The target is methionyl-tRNA formyltransferase from Enterobacteriaceae, possibly just one domain of it.

Target sequence: MKDRPVKVWKASVIDTATNAAPGTILEANKQGIQVATGDGILNLLSLQPAGKKAMSAQDLLNSRREWFVPGNRLV

The starting binder is an antibody Fv: VH: QVQLQQSGAELVRPGASVTLSCKASGYIFTAYYIHWVKQTPVHGLEWIGTIDPYEGKAAYNQKFKGKAILTAGKSSSTAYMELRSLTSEDSAVYYCTGYALYLHYWGQGTLVTVSA VL: DVVMTQTPLSLPVSLGDQASISCRSSQSLLRPFGNNLLHWYLQKPGQSPNLLIYKASNRASGVPDRFSGSGSGTDFTLKISRVEAEDLGVYFCSQFLSTRVTFGGGTKLEIK

Backbone model:
């Protein structure tokens, strides 16, 4: 887990095989942050960093792109 | 443009080993698994196993455990398959496939011929 | 593992005929949100497999509309409304419910 917890307020499900290990960031763009799970893909749409208000994935990526690099793995 | 470029054809003797390679380009190599598939006229397409190119861990079809060894080189964006103790049953075309959700991209195949 | 059974193994046709290929899985490929994780590939002579239909009924980019896929759960069908010479080759169904992939035995579409 990162040192900076982030709450997920809104996500959608891509109901398919992941072809990636759970926790892998597959895409990070204005349509969301796609993360592989053990069963399907979560597309993160609205997130809240600690001490801030909830924001869209795009707004978070504009300020914190380095947190969600495709190919890296959330642990 | 995603590409999976496989190594060239192999002509080998029974009992030997051979290593095939699959070089990926056009996408982030560590994001997606690479799968290896055997093709023969008798058995069609058979899944051999999968390599996680990020951690280097492999999972195998039980039929191919001990026959195939899957590895990956992150810096070269290349997946490898070693076939051991070759017999005529190992003569086949071998494919790598991966990126993205539906195995849309396949290598061109590597013909392995095992002949005395 | 999920066993995929294709019929027929060989399908001789005349150009312009309709062709139909069946694929059955040993367990349901239907996901909770309505997707069937069943895919069809065409392997033309001397080529790698190429994706034709994904998620049972969706044509891949550039695939002519004479190809259609149907079915759900365990029973799936690929139809070609009017066979052309470029359609000849071996058709495979596959399942991809998880990282362990399995394929049907293939159907060779060939001229009578």
């Amino acid at each position: 887990m990162k040192d900076r917890p982030v709450k997920v307020w809104k996500a959608s499900v891509i109901d398919t095989a992941t072809n990636a290990a759970p926790g892998t960031i597959l895409e990070a763009n204005k349509q969301g942050i796609q993360v592989a799970t053990g069963d399907g893909i979560l597309n993160l749409l609205s997130l809240q960093p600690a001490g801030k208000k909830a924001m869209s994935a795009q707004d978070l990526l504009n300020s914190r792109r380095e947190w969600f690099v495709p190919g890296n793995r959330l642990v | 443009q995603v590409q999976l470029q496989q190594s060239g054809a192999e002509l080998v003797r029974p009992g030997a080993s051979v290593t095939l390679s699959c070089k990926a380009s056009g996408y982030i190599f560590t994001a997606y698994y690479i799968h290896w598939v055997k093709q023969t006229p008798v058995h069609g397409l058979e899944w051999i196993g999968t390599i996680d190119p990020y951690e280097g861990k492999a999972a195998y079809n039980q039929k191919f455990k001990g026959k195939a060894i899957l590895t990956a080189g992150k810096s070269s964006s290349t997946a490898y398959m070693e076939l051991r103790s070759l017999t005529s049953e190992d003569s086949a075309v071998y494919y790598c496939t991966g990126y993205a959700l539906y195995l849309h991209y396949w290598g061109q195949g590597t013909l392995v011929t095992v002949s005395a | 593992d999920v066993v995929m059974t294709q019929t027929p193994l060989s399908l001789p046709v005349s150009l312009g005929d309709q062709a139909s290929i069946s694929c059955r899985s040993s367990q349901s490929l239907l996901r909770p949100f309505g997707n069937n994780l069943l895919h069809w590939y065409l392997q033309k002579p001397g080529q790698s497999p190429n994706l034709l239909i994904y998620k049972a009924s969706n044509r891949a980019s550039g695939v002519p509309d004479r190809f259609s896929g149907s079915g759900s759960g365990t029973d799936f069908t690929l139809k070609i409304s009017r066979v052309e010479a470029e359609d000849l080759g071996v058709y495979f169904c596959s399942q991809f419910l998880s990282t362990r992939v399995t394929f049907g035995g293939g159907t060779k579409l060939e001229i009578k």

The site centres on the target's D15–P22 loop, flanked by strand residues T24 and L26 and loop residues G38, D39, G71–R73 and V75. Binder residues carry HC (heavy chain) or LC (light chain), and unmarked residues are the target's. Numbering is sequential along each chain. All structures and outcomes here are computed, and none has been tested experimentally. Each step is compared with the working design, the best so far.

Q: Up, down or flat: predicted binding after HC Y32→N and HC D52→F?

A: Down. In the starting design, HC Y32 (CDR-H1) rests against N19 and L26, and HC D52 (CDR-H2) forms a salt bridge with R73. The edits remove a ring and a paired charge, and either loss could matter. The variant cannot be placed reliably and is dropped.

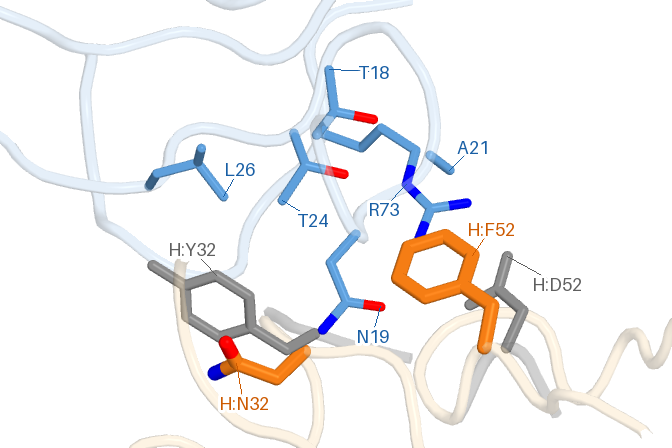
HC Y32→N and HC D52→F overlaid on the earlier pose near N19, L26 and R73, with old side chains gray, new ones orange and target residues blue. Each close-up shows one of several predicted models, with close polar atoms joined by dashes; a bond that most other predictions lack is treated as absent in the text.

Q: Is the binder improved by HC T30→Y, HC Y99→S and LC R31→N?

A: It appears not; predicted binding worsens, and no dependable pose emerges. HC T30 and HC Y99 only graze G71 and N19, whereas LC R31 (CDR-L1) forms salt bridges with D15 and D39. Losing that charge is the likeliest cause, though it is not isolated here.

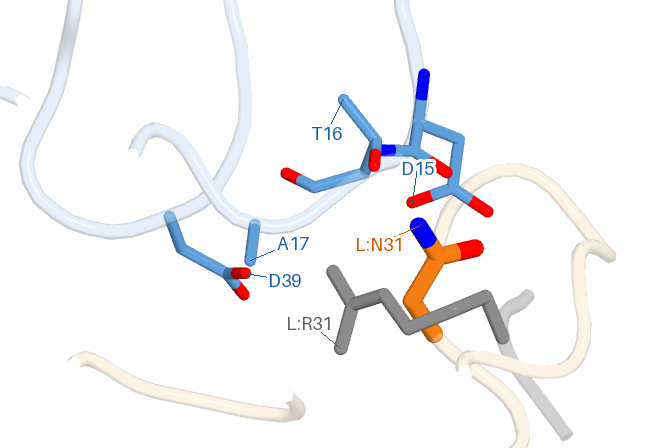
LC R31→N overlaid on the earlier pose near D15 and D39.

Q: Do HC A100→P and LC N35→S confer improved recognition of the target?

A: No; predicted recognition is about the same. Proline at HC 100 (CDR-H3) keeps the backbone hydrogen bond to N19, and the small serine at LC 35 still hydrogen-bonds with D15, now through its own backbone. The starting design remains the working design.

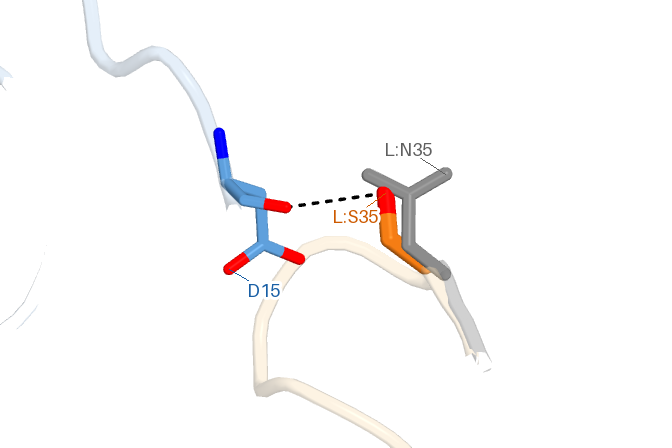
LC N35→S beside D15.

Q: How do LC L97→Y and LC S98→Q affect the binder's hold on the target?

A: The predicted hold becomes firmer. Both old CDR-L3 residues merely brush A17. The tyrosine now just reaches D39, and the longer glutamine hydrogen-bonds to the backbone of G38, while HC L101 loses I41. Reaching this neighbouring loop may explain the gain. Both edits enter the working design.

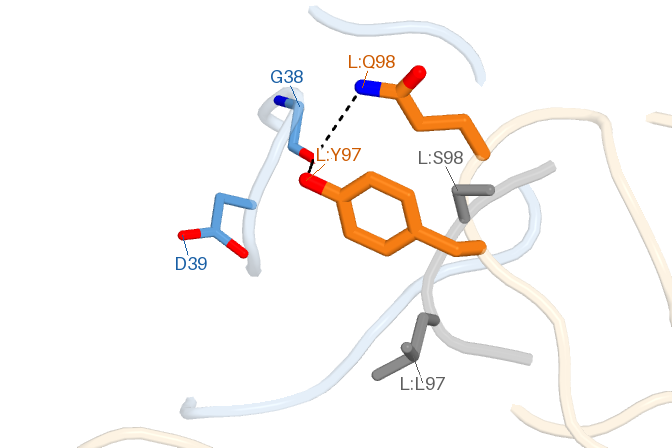
LC L97→Y and LC S98→Q near G38 and D39, with the old binder overlaid on the new pose.

Q: Up, down or flat: predicted binding after HC H35→Y and LC Y97→R?

A: Down. HC H35 hydrogen-bonds to N19, while the bulkier tyrosine only leans on it. HC Y33 also loses a backbone bond to N19, though HC A100 gains one. The arginine skims A17 and D39 without forming a salt bridge. Disturbed bonding around N19 is a plausible cause.

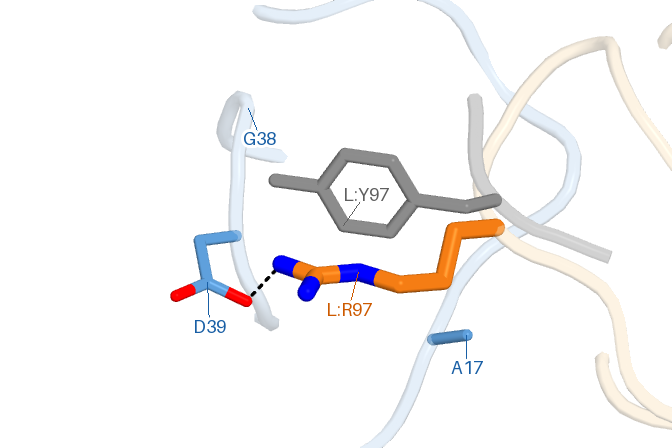
LC Y97→R near A17, G38 and D39.

Q: Is the binder improved by HC I28→N?

A: It appears so; predicted binding rises. The CDR-H1 isoleucine lies against P70, whereas asparagine hydrogen-bonds to N72 and the backbone of G71. An amide seems to suit this loop's polar groups better. HC A31 also gains T24, HC Y54 moves from R73 to V75, and LC Y97 settles against D39. The edit is kept.

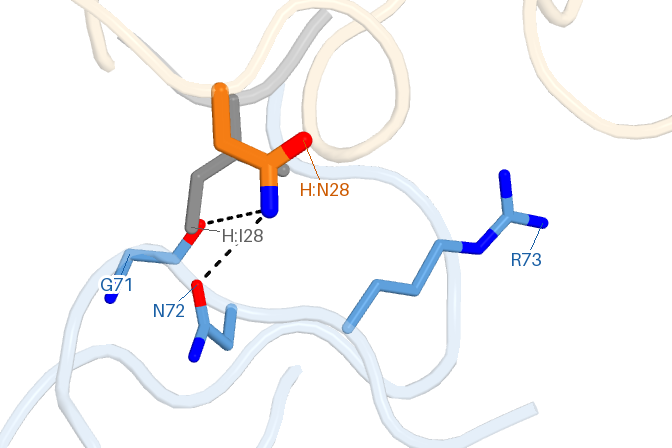
HC I28→N near G71, N72 and R73, with the old binder overlaid on the new pose.

Q: Do HC Y32→F and HC Y33→F confer improved recognition?

A: No, predicted recognition worsens. Each ring loses only its hydroxyl. HC 32 still meets A20, and HC 33 keeps its backbone bonds to N19 while trading P22 for A20. These small shifts do not clearly explain the decline.

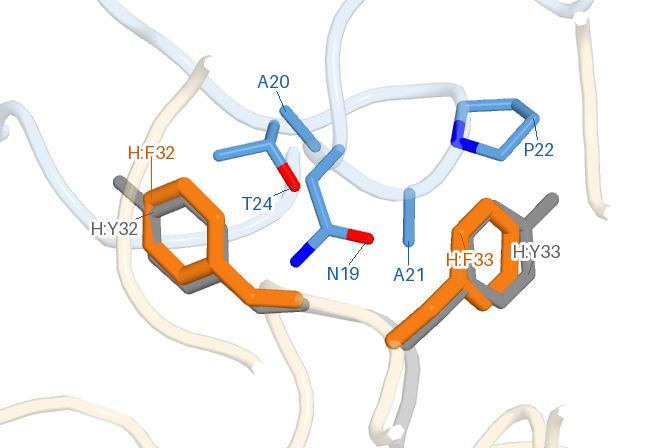
HC Y32→F and HC Y33→F along N19–P22.

Q: What does LC N35→R do to the binder's hold?

A: The predicted hold is greatly reduced. Arginine gains salt bridges with D15 and D39, but the asparagine's bond to the D15 backbone disappears, as does the backbone bond from LC F33 to D15. A long side chain here probably unseats CDR-L1, at a cost that charge pairing cannot repay.

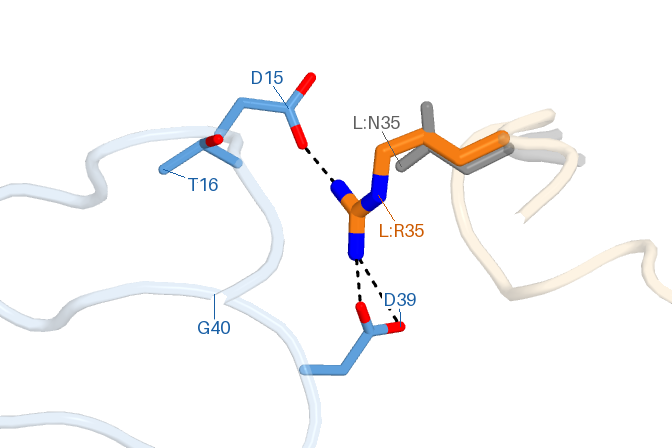
LC N35→R near D15 and D39, with the old binder overlaid on the new pose.

Q: Up, down or flat: predicted binding after HC Y33→I, HC Y102→S and LC R31→N?

A: Sharply down, with no trustworthy pose. The edits remove the ring covering N19, A21 and P22, the ring against T18, and the charge paired with D15 and D39. Any of these losses could be responsible.

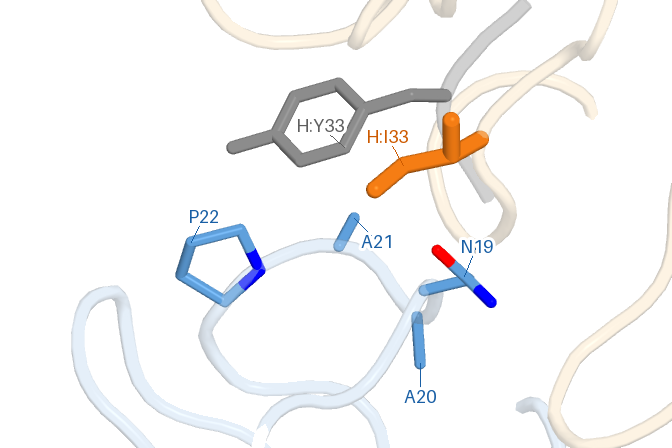
HC Y33→I beside N19–P22.

Q: Is the binder improved by HC E55→D, HC Y102→R and LC Y97→F?

A: It appears not; predicted binding is far worse, and the pose is uncertain. HC E55 has only marginal contact with R73. The likelier costs are replacing the ring against T18 with a flexible, charged side chain, and removing the LC Y97 hydroxyl, which by now hydrogen-bonds to D39.

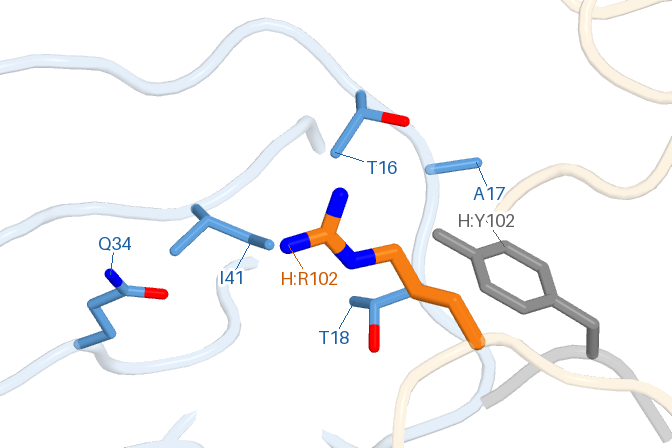
HC Y102→R near T16, A17 and T18.

Q: Do HC T30→Y, HC E55→D and LC F33→R confer improved recognition?

A: Yes, predicted recognition improves. HC 30 keeps its backbone bond to R73, and the shorter HC D55 has no lasting target contact. LC R33 preserves the phenylalanine's contacts with D15 and adds a hydrogen bond to the V13 backbone, while HC Y33 gains A20. Arginine may suit this acidic neighbourhood, but the credit cannot be divided. All three edits are carried forward.

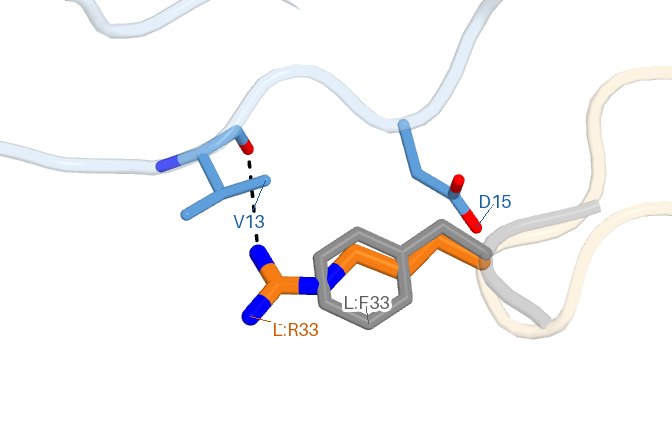
LC F33→R beside V13 and D15.

Q: How does LC R31→I affect the binder's hold?

A: The predicted hold is much weaker. Isoleucine cannot form the salt bridge with D15 and hardly reaches it. LC R33 also loses its backbone bond to D15, LC L37 leaves T16, and LC Y97 loosens from D39. This lone edit suggests that LC R31 anchors the light chain's side of the interface.

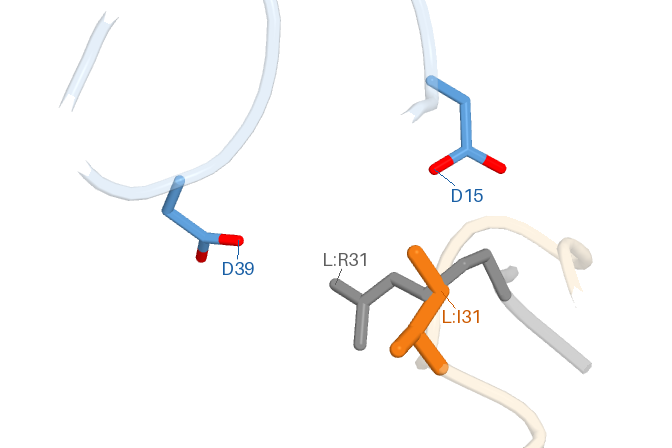
LC R31→I near D15 and D39.

Q: Up, down or flat: predicted binding after HC Y32→T and LC R31→Y?

A: Far down, and the binder finds no convincing placement. Threonine offers A20 less surface than tyrosine does, and a neutral ring at LC 31 cannot form a salt bridge with D15. Given the previous step, the missing arginine could be explanation enough.

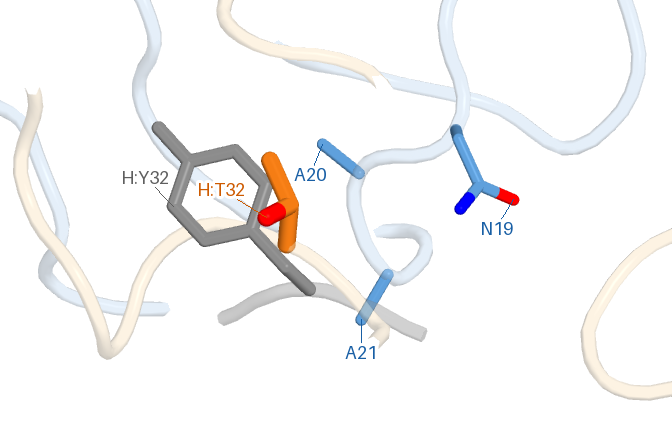
HC Y32→T near N19, A20 and A21.

Q: Is the binder improved by HC H35→R, HC Y102→F and LC Y97→Q?

A: It appears not; predicted binding hardly changes. Arginine keeps the hydrogen bond to N19, and phenylalanine still covers T18, so each plausibly does its predecessor's job. Glutamine gives up A17 and D39, suggesting that those contacts are dispensable in this combination. The working design stands.

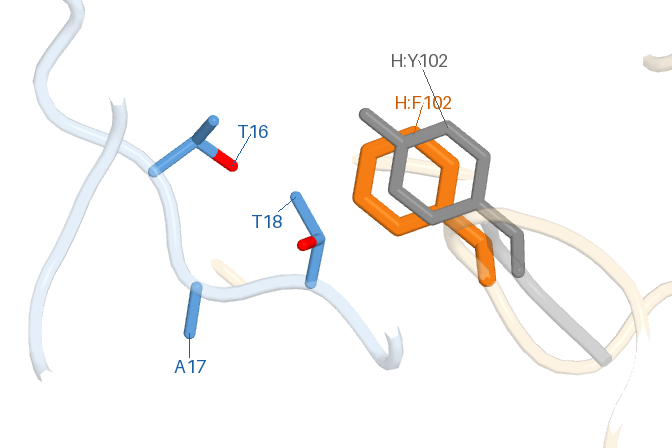
HC Y102→F near T16, A17 and T18.

Q: Do HC Y99→F, HC H104→E and LC N35→D confer improved recognition?

A: Yes, predicted recognition improves. In CDR-H3, HC 99 still only grazes N19, and HC 104 makes no stable contact before or after. LC D35 replaces the asparagine's bond to D15 with a backbone-to-backbone one, and both touches and hydrogen-bonds to T16. HC A100 and LC F96 gain contacts with N19, while HC L101 loses L26 and LC R33 loses its bond to V13. The short aspartate's fit is the most visible explanation, though it is not tested alone. All three edits are kept.

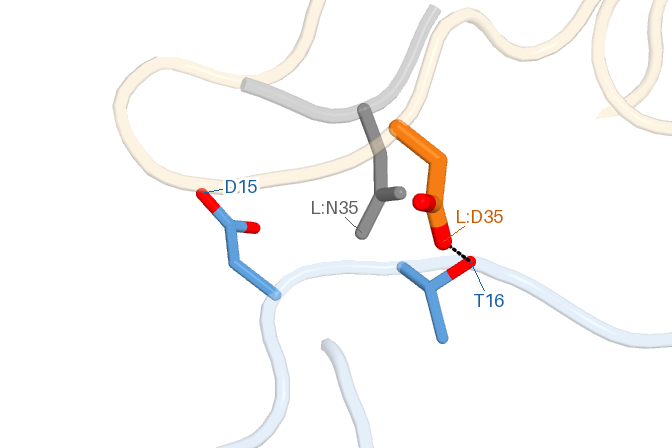
LC N35→D beside D15 and T16.

This working design is the best overall, with a confidently modelled interface and predicted binding far better than at the start: VH: QVQLQQSGAELVRPGASVTLSCKASGYNFYAYYIHWVKQTPVHGLEWIGTIDPYDGKAAYNQKFKGKAILTAGKSSSTAYMELRSLTSEDSAVYYCTGFALYLEYWGQGTLVTVSA VL: DVVMTQTPLSLPVSLGDQASISCRSSQSLLRPRGDNLLHWYLQKPGQSPNLLIYKASNRASGVPDRFSGSGSGTDFTLKISRVEAEDLGVYFCSQFYQTRVTFGGGTKLEIK

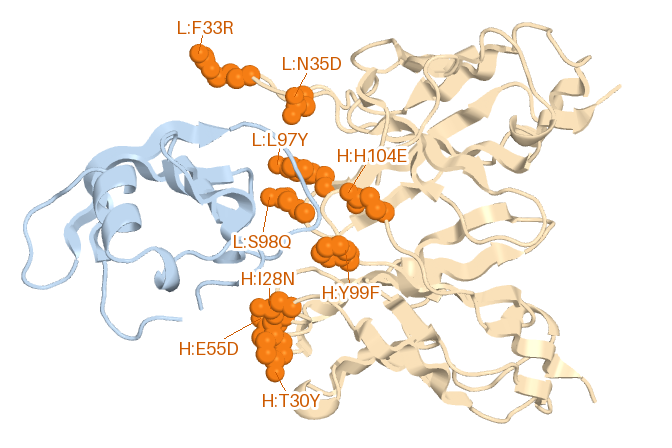
The whole final complex, with the target pale blue, the binder pale orange and side chains that differ from the start as orange spheres.

What this target wants, according to the predictions, is a close fit along D15–P22. N19 takes backbone hydrogen bonds from HC Y33, HC G98, HC A100 and HC L101, and favors a hydrogen-bonding side chain at HC 35. Tyrosines at HC 32 and HC 33 and an aromatic ring at HC 102 are favored over the T18–P22 stretch, though those positions were only edited alongside others. D15 calls for arginine at LC 31, with a short polar residue at LC 35.

At the edges, the predictions favor asparagine at HC 28 for the G71–N72 loop, and the best design keeps HC D52 paired with R73 and LC Y97 bonded to D39. They argue against removing the charge at LC 31, putting arginine at LC 35, or gaining a salt bridge at the expense of backbone hydrogen bonds.